Target, gliding motility lipoprotein GldH from Bacteroidota: MKKIFLFTMIALFFAGCAKKGNVYEEYYSFDNGLWERFQKLDFEIPVEKPGKLYDIIMVLEYDVNFPEDKIPFHIIMEMPNGEERIKEYHPRIRSHKGSIYGKIEDGKATQEVVLRTKHSFQEEGTAKINIECFYPKYTIKGIYSVGIVMRRSEKE

Starting minibinder: MSPEEREKFEEEAVMAMLKMRLAFKKFMIFLKRRYGRNGPFDYKAMRERFERFMKELEKEIFG

Predicted starting complex, target first:
């Protein structure tokens, strides 16, 4: 049975992130900035036009006082044809001089982390992304949301 | 156990469990590459059994 359900994506869709260029947008929000360690962050992206080029972006919202300068992620991406790969990402959120890279509002920062650029899918279907944070705390404090956005690549 | 000893234990347990999950994911990728998505294994069932085991382990360790 296919797990292509759009209801969850629609229910979590934010109007501010719903630019006409976004073909997929989904977020997990963590109450009070408390991410319980083994909550699954799974994303199911419907791919309807596989020949087009897409950017796939992870969107982070974090406390400006998060204690690390980098956040370690392990991300599994499964293509519609079933091919899976694991890739490690260590986005830097704070410069060596202490400046926050995300856009700051009210003590929180929002940052886009590019996972793929100009990506073309080989077939239509569902692409699946799983995100896991490799941080040694059972409850991660100071991350407010983790999302995935897919949008058409800019021309040129 | 002191609060400091418990915190260190919990940090070590979290990392060990994350490494177990990574190893399982790599093994599943290996099987899928070798035998394809239509091979002799029920990948969905294997993932579900692994996730249930990890959830039981999490409860045993962290409550």
């Amino acid at each position: 049975m296919k797990k292509i359900f759009l209801f969850t994506m629609i229910a979590l869709f934010f109007a501010g992130c719903a630019k006409k260029g976004n073909v997929y947008e989904e977020y997990y929000s963590f109450d009070n900035g408390l991410w319980e360690r083994f909550q699954k962050l799974d994303f199911e992206i419907p791919v309807e036009k596989p020949g087009k080029l897409y950017d796939i972006i992870m969107v982070l919202e974090y406390d400006v006082n998060f204690p690390e300068d980098k956040i370690p992620f392990h991300i599994i991406m499964e293509m519609p044809n079933g091919e899976e790969r694991i890739k490690e990402y260590h986005p830097r959120i704070r410069s060596h001089k202490g400046s926050i890279y995300g856009k700051i509002e009210d003590g929180k920062a929002t940052q886009e982390v590019v996972l793929r650029t100009k990506h073309s899918f080989q077939e239509e279907g569902t692409a699946k992304i799983n995100i896991e944070c490799f941080y040694p705390k059972y409850t991660i404090k100071g991350i407010y949301s983790v999302g995935i956005v897919m949008r058409r690549s800019e021309k040129e | 156990m002191s609060p400091e000893e418990r915190e260190k234990f919990e940090e070590e347990a979290v990392m060990a469990m994350l490494k177990m999950r990574l190893a399982f994911k790599k093994f599943m990728i290996f099987l899928k590459r070798r035998y394809g998505r239509n091979g002799p294994f029920d990948y969905k069932a294997m993932r579900e059994r692994f996730e249930r085991f990890m959830k039981e382990l999490e409860k045993e360790i962290f409550g």

All structures and binding outcomes here were predicted by computation, and none was measured.

## Step 1: Lys19 and Glu51

Arginine in place of both Lys19 and Glu51 of the binder left computed binding about level, so the starting design remained the baseline. Either side chain at position 19 only grazed target Phe134, and position 51 lost a marginal contact with target Lys40. Binder Lys25 traded its bonds to target Asn130 and Glu132 for a salt bridge to Glu84.

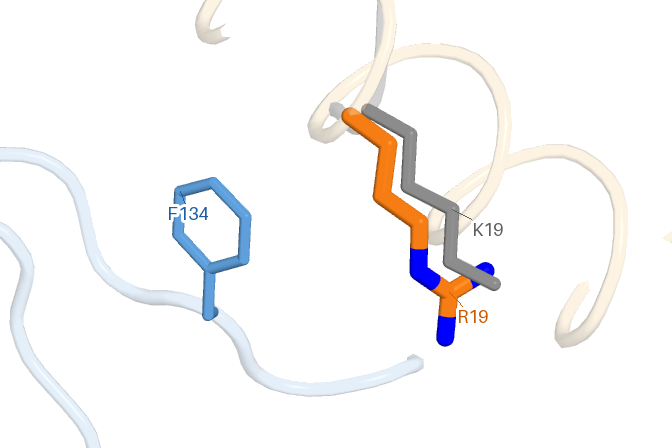
Arginine (orange) in place of binder Lys19 (gray), with target Phe134 in blue. Here and below, any dashes link polar atoms that lie close in one sampled model; some don't hold up in repeat predictions, and the text doesn't count them.

## Step 2: Leu18 and Lys25

Isoleucine in place of Leu18, with phenylalanine in place of Lys25, was predicted to destabilize the complex. On the binder's first helix, Ile18 no longer reached target Phe38, while Phe25 stayed against target Ile76 but could not form lysine's polar bonds. Either mutation could have been responsible.

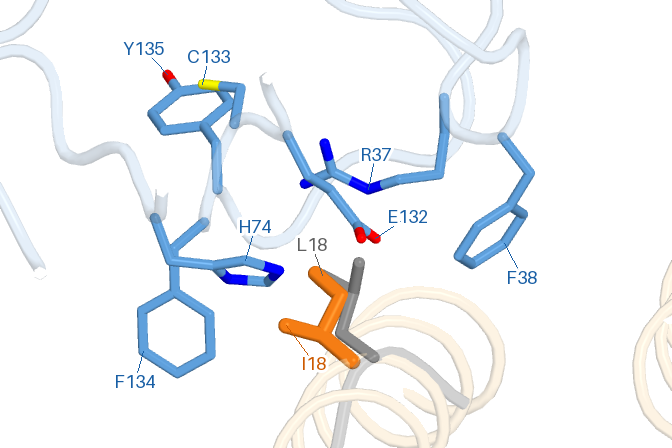
Isoleucine in place of binder Leu18, near target Arg37, Phe38 and Phe134.

## Step 3: Lys25

With alanine in place of Lys25, the design was predicted to bind more tightly and became the baseline. Lysine had lain against target Ile76, hydrogen-bonded to Asn130 and formed a salt bridge with Glu132, whereas alanine merely brushed Ile76 and Ile86. These contacts do not explain the gain. Possibly lysine's bonds did not repay the cost of immobilizing a long, charged side chain and stripping away its water.

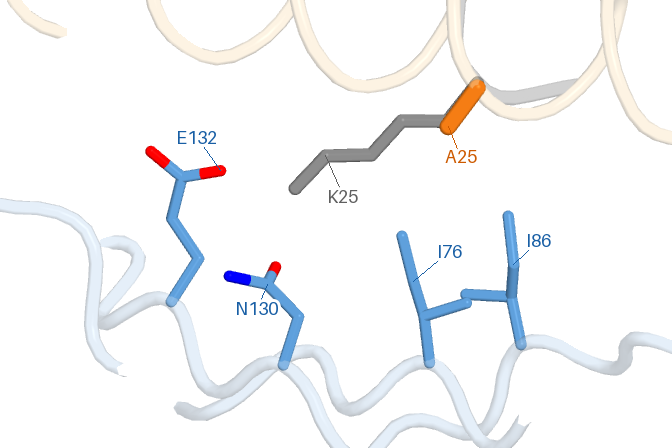
Alanine in place of binder Lys25, with target Ile76, Ile86, Asn130 and Glu132.

## Step 4: Met15 and Phe62

Threonine in place of Met15 and isoleucine in place of Phe62 lowered computed binding. Methionine had covered target Phe134 and Pro136, but the shorter threonine scarcely reached Pro136. On the binder's second helix, Ile62 still met target Tyr138. This suggests that lost nonpolar contact at position 15 was the cause, although the pair cannot establish it.

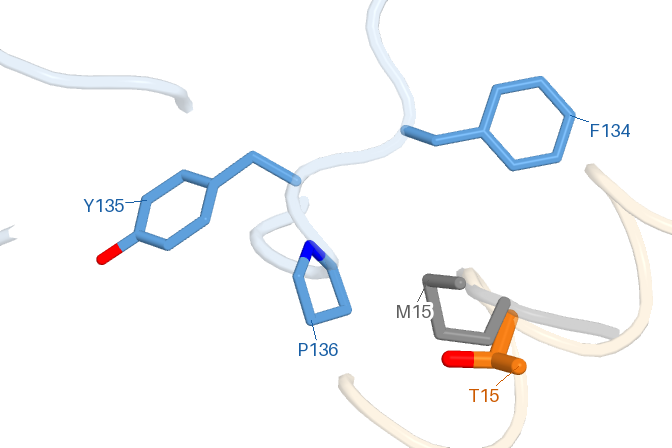
Threonine in place of binder Met15, beside target Phe134, Tyr135 and Pro136.

## Step 5: Lys26

Tyrosine in place of Lys26 made little difference to predicted binding. The ring, on the first helix, settled against target Ile86, which lysine had only skimmed, but the added contact brought no evident benefit and was not kept.

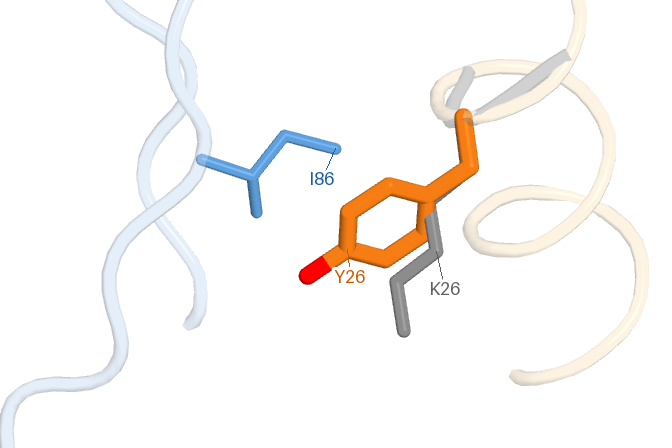
Tyrosine in place of binder Lys26, next to target Ile86.

## Step 6: Arg47

Asparagine in place of Arg47 left the predicted stability of the complex much the same. The second helix lost its salt bridge to target Glu84, and binder Lys32 lost one to target Glu78. These charge pairs appeared dispensable, perhaps because water served the charges nearly as well.

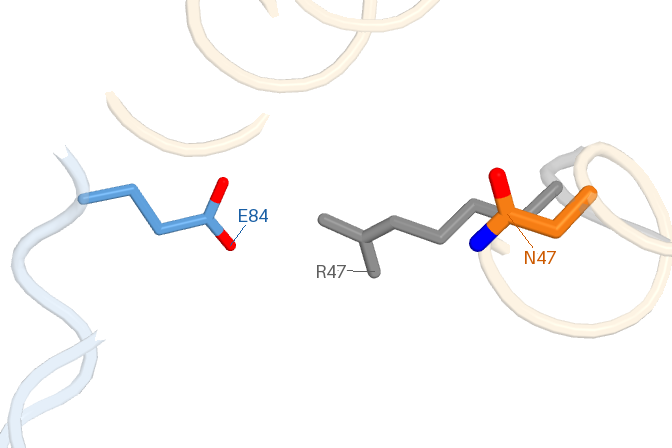
Asparagine in place of binder Arg47, with target Glu84.

## Step 7: Arg33

With alanine in place of Arg33, computed binding held steady. The mutation removed a positive charge on the first helix that had sat near target Arg85, so any repulsion between them was probably small.

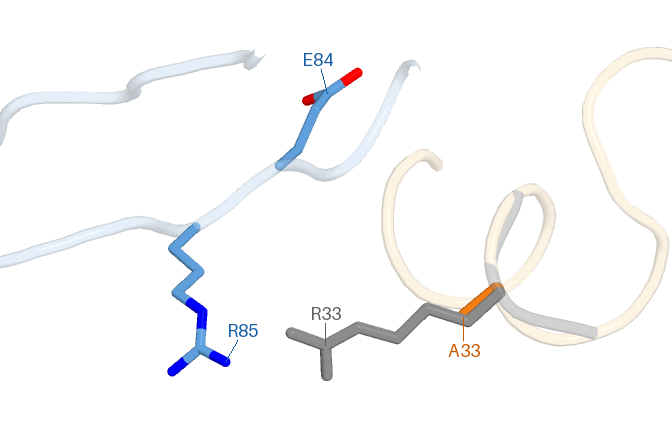
Alanine in place of binder Arg33, near target Glu84 and Arg85.

## Step 8: Glu11

Alanine in place of Glu11 was predicted to be roughly neutral. Early in the first helix, it preserved the contact with target Pro136 but gave up the salt bridge to Lys137. Binder Glu7 still paired with that lysine, which may have cushioned the loss.

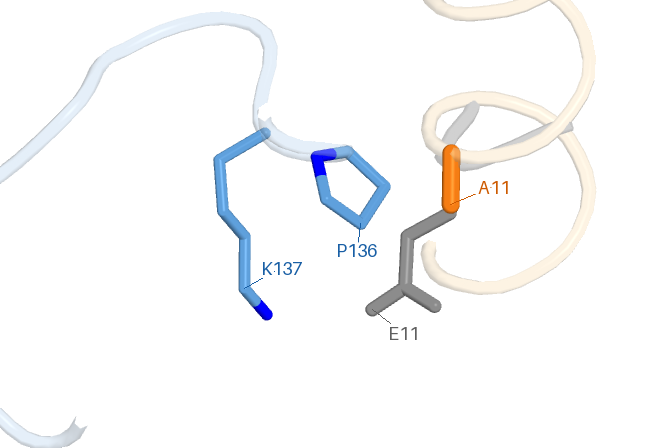
Alanine in place of binder Glu11, beside target Pro136 and Lys137.

## Step 9: Val14

Glutamine in place of Val14 was predicted to destabilize the complex severely. Valine had nestled against the target loop at Pro136, Lys137 and Tyr138, while glutamine met Arg37, Phe38 and Tyr138. Binder Glu7 also lost its salt bridge to target Lys137, and binder Leu18 parted from target Phe38 and Glu132. A longer, polar side chain seemed to fit poorly here and to unsettle its neighbours.

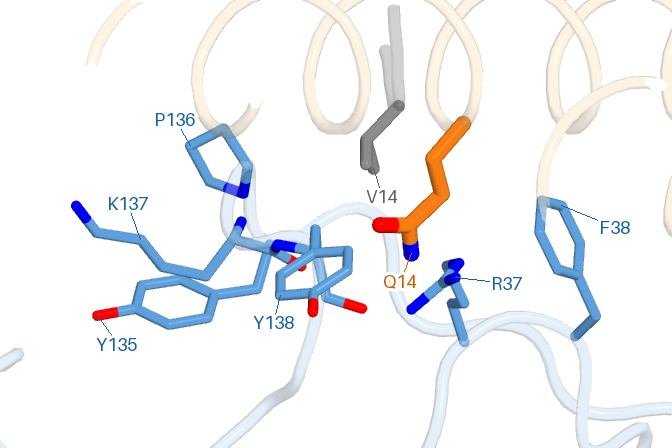
Glutamine in place of binder Val14, among target Arg37, Phe38 and Tyr135 through Tyr138.

## Step 10: Val14 and Phe62

Isoleucine in place of Val14, together with serine in place of Phe62, sent computed binding sharply down. Isoleucine retained valine's contacts and added target Arg37, but serine let go of target Tyr138. Losing the aromatic ring is a plausible cause, though crowding by the larger isoleucine cannot be excluded.

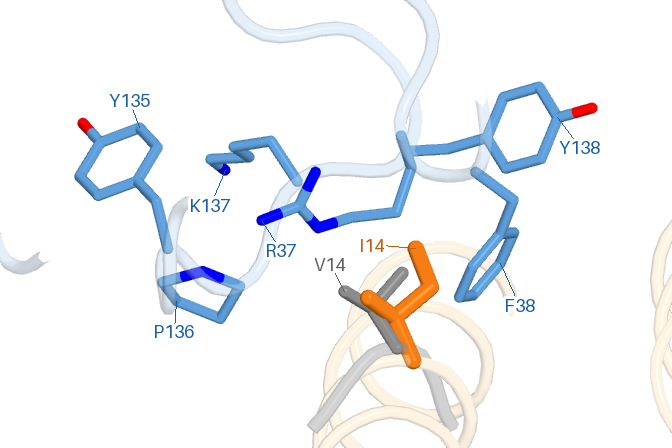
Isoleucine in place of binder Val14, with target Arg37, Pro136, Lys137 and Tyr138.

## Step 11: Lys19 and Phe62

Arginine in place of Lys19 and tryptophan in place of Phe62 gave about the same predicted binding as the baseline. Position 19 remained at the fringe of target Phe134. Tryptophan kept the contact with target Tyr138 and extended to Phe38, suggesting room for a larger ring but little reward.

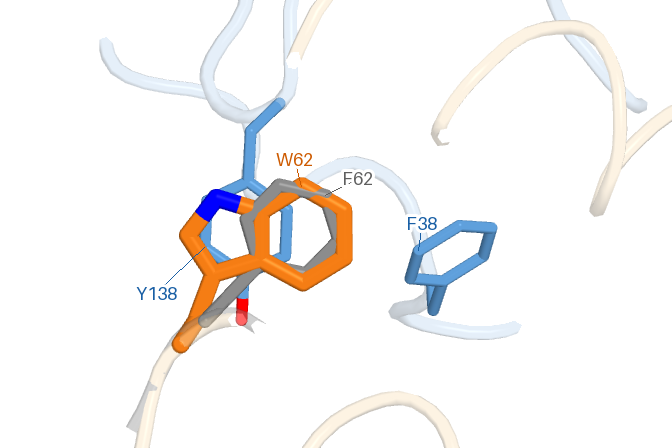
Tryptophan in place of binder Phe62, with target Phe38 and Tyr138.

## Step 12: Glu11 and Arg37

Aspartate in place of Glu11 and asparagine in place of the binder's Arg37 were predicted to stabilize the complex, and both joined Ala25 in the baseline. The shorter Asp11 kept the contact with target Pro136 and the salt bridge to Lys137, and now also rested against that lysine. In the binder's loop, Asn37 preserved the hydrogen bond to the backbone of target Asn81 while its close contacts shifted to Gly82 and Glu83. Neither mutation was tested alone, so the credit belongs to the pair.

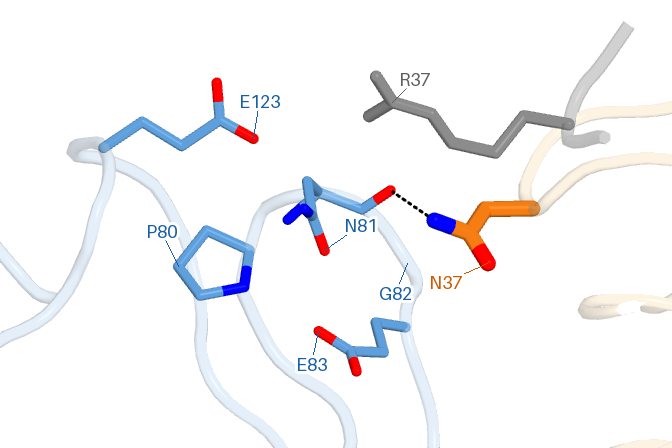
Asparagine in place of binder Arg37, near target Asn81, Gly82 and Glu83.

## Step 13: Met15

With lysine in place of Met15, the design was predicted to bind more weakly. Lysine lost target Phe134 and made only glancing contact with Pro136. As a single mutation, this supported the reading of step 4: that nonpolar patch seems to need a side chain both long and hydrophobic.

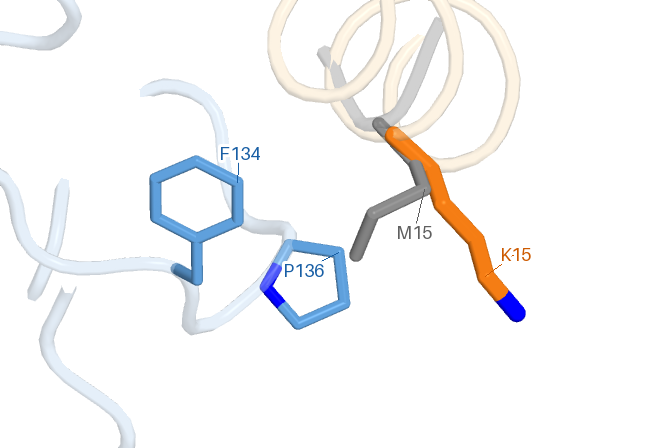
Lysine in place of binder Met15, beside target Phe134 and Pro136.

## Step 14: Asp11

Tryptophan in place of Asp11 brought computed binding down. The ring touched target Pro136 but abandoned Lys137, and binder Met15 came away from target Phe134. Since alanine had shed the salt bridge harmlessly on an earlier baseline, tryptophan's bulk may have mattered more than the missing charge.

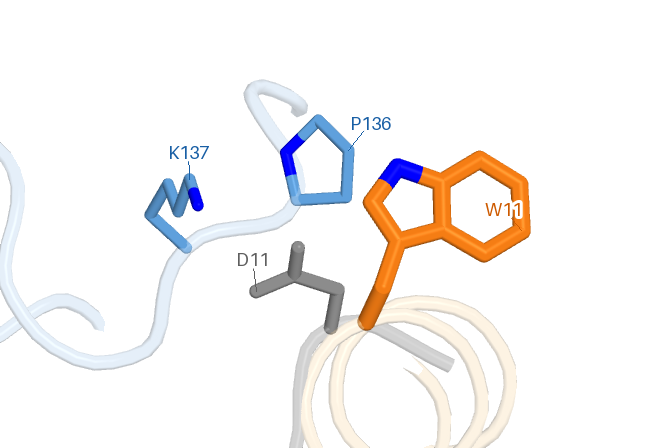
Tryptophan in place of binder Asp11, with target Pro136 and Lys137.

## Step 15: Leu18

Arginine in place of Leu18 left predicted binding essentially unchanged, and leucine stayed. Arginine lost leucine's contacts with target Arg37 and Glu132, kept Phe38 and Phe134, and hydrogen-bonded to the backbone of Cys133, Tyr135 and Lys137. Its hydrocarbon stem probably stood in for leucine while those bonds offset the cost of tucking in a charge.

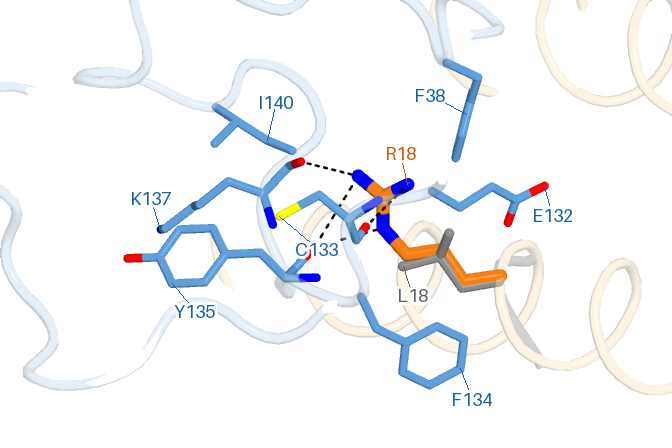
Arginine in place of binder Leu18, among target Phe38, Cys133, Phe134, Tyr135 and Lys137.

## Step 16: Asp11 and Leu18

Asparagine in place of Asp11, combined with glutamine in place of Leu18, was predicted to weaken binding. The neutral Asn11 lost the salt bridge to target Lys137. Gln18 hydrogen-bonded to target Arg37 and the Cys133 backbone and kept Phe134, but, like isoleucine in step 2, it missed Phe38. The two effects could not be separated.

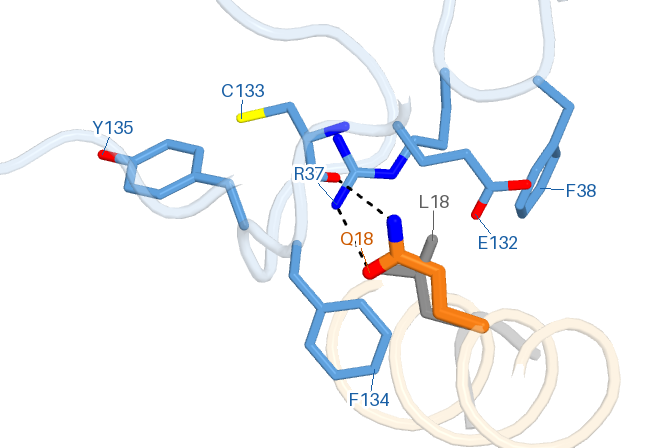
Glutamine in place of binder Leu18, near target Arg37, Phe38, Cys133 and Phe134.

## Step 17: Asn37

Tyrosine in place of Asn37 produced no clear shift in computed binding and was not carried forward. The hydrogen bond to the backbone of target Asn81 disappeared, but the ring lay along Asn81, Gly82 and Glu83, which may have compensated.

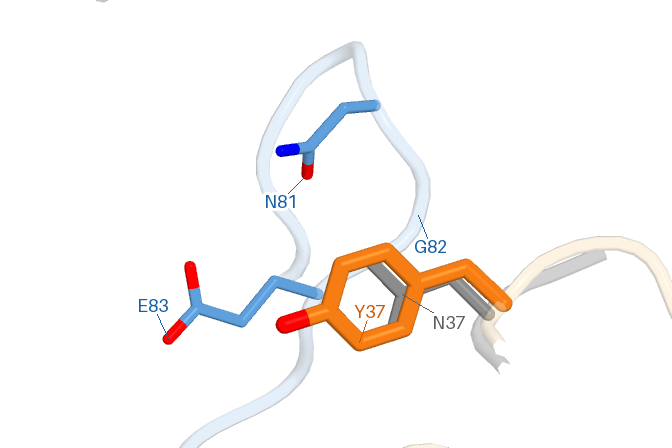
Tyrosine in place of binder Asn37, with target Asn81, Gly82 and Glu83.

## Step 18: Asn38

With histidine in place of Asn38, predicted binding stayed near the baseline. This binder loop position went from a faint contact with target Asn81 to a hydrogen bond with its backbone, with no apparent gain.

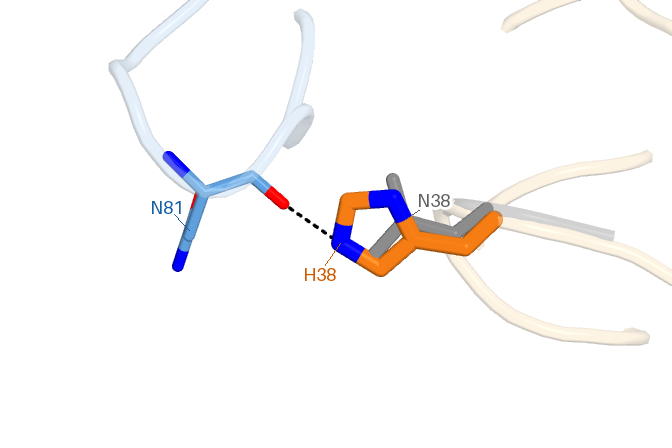
Histidine in place of binder Asn38, next to target Asn81.

## What the target wants

The best design came from step 12. It carried alanine in place of Lys25, aspartate in place of Glu11 and asparagine in place of Arg37, and was predicted to bind more tightly than the start, through a confidently modelled interface.

Final minibinder: MSPEEREKFEDEAVMAMLKMRLAFAKFMIFLKRRYGNNGPFDYKAMRERFERFMKELEKEIFG

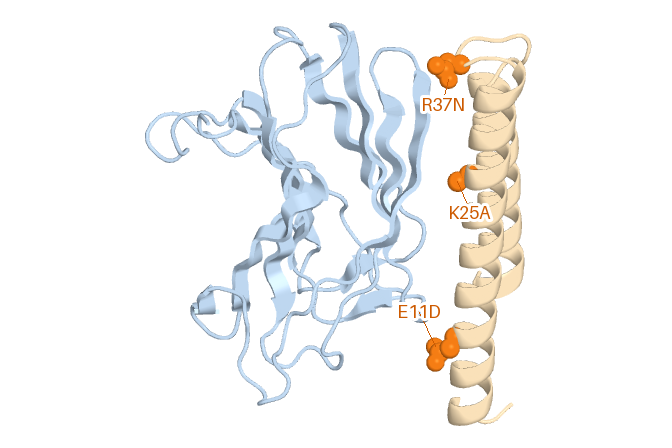
The final complex, with the target pale blue, the binder pale orange and the side chains that differ from the start as orange spheres.

The predictions favor a hydrophobic binder face against target Phe38, Phe134, Pro136 and Tyr138. That means a compact valine at binder position 14, a long nonpolar methionine at 15, and leucine or arginine at 18 to reach both target phenylalanines. An aromatic ring at 62 also seems preferred, although that position changed only in paired mutations.

Around this face, the predictions favor a small alanine at binder position 25, and aspartate at 11 together with asparagine at 37. They argue against glutamine at 14, a short polar or charged residue at 15, and a bulky ring at 11. Added contacts at 26 and 38 and the salt bridge from 47 made little computed difference, so preserving the hydrophobic fit appears more valuable than adding bonds around it.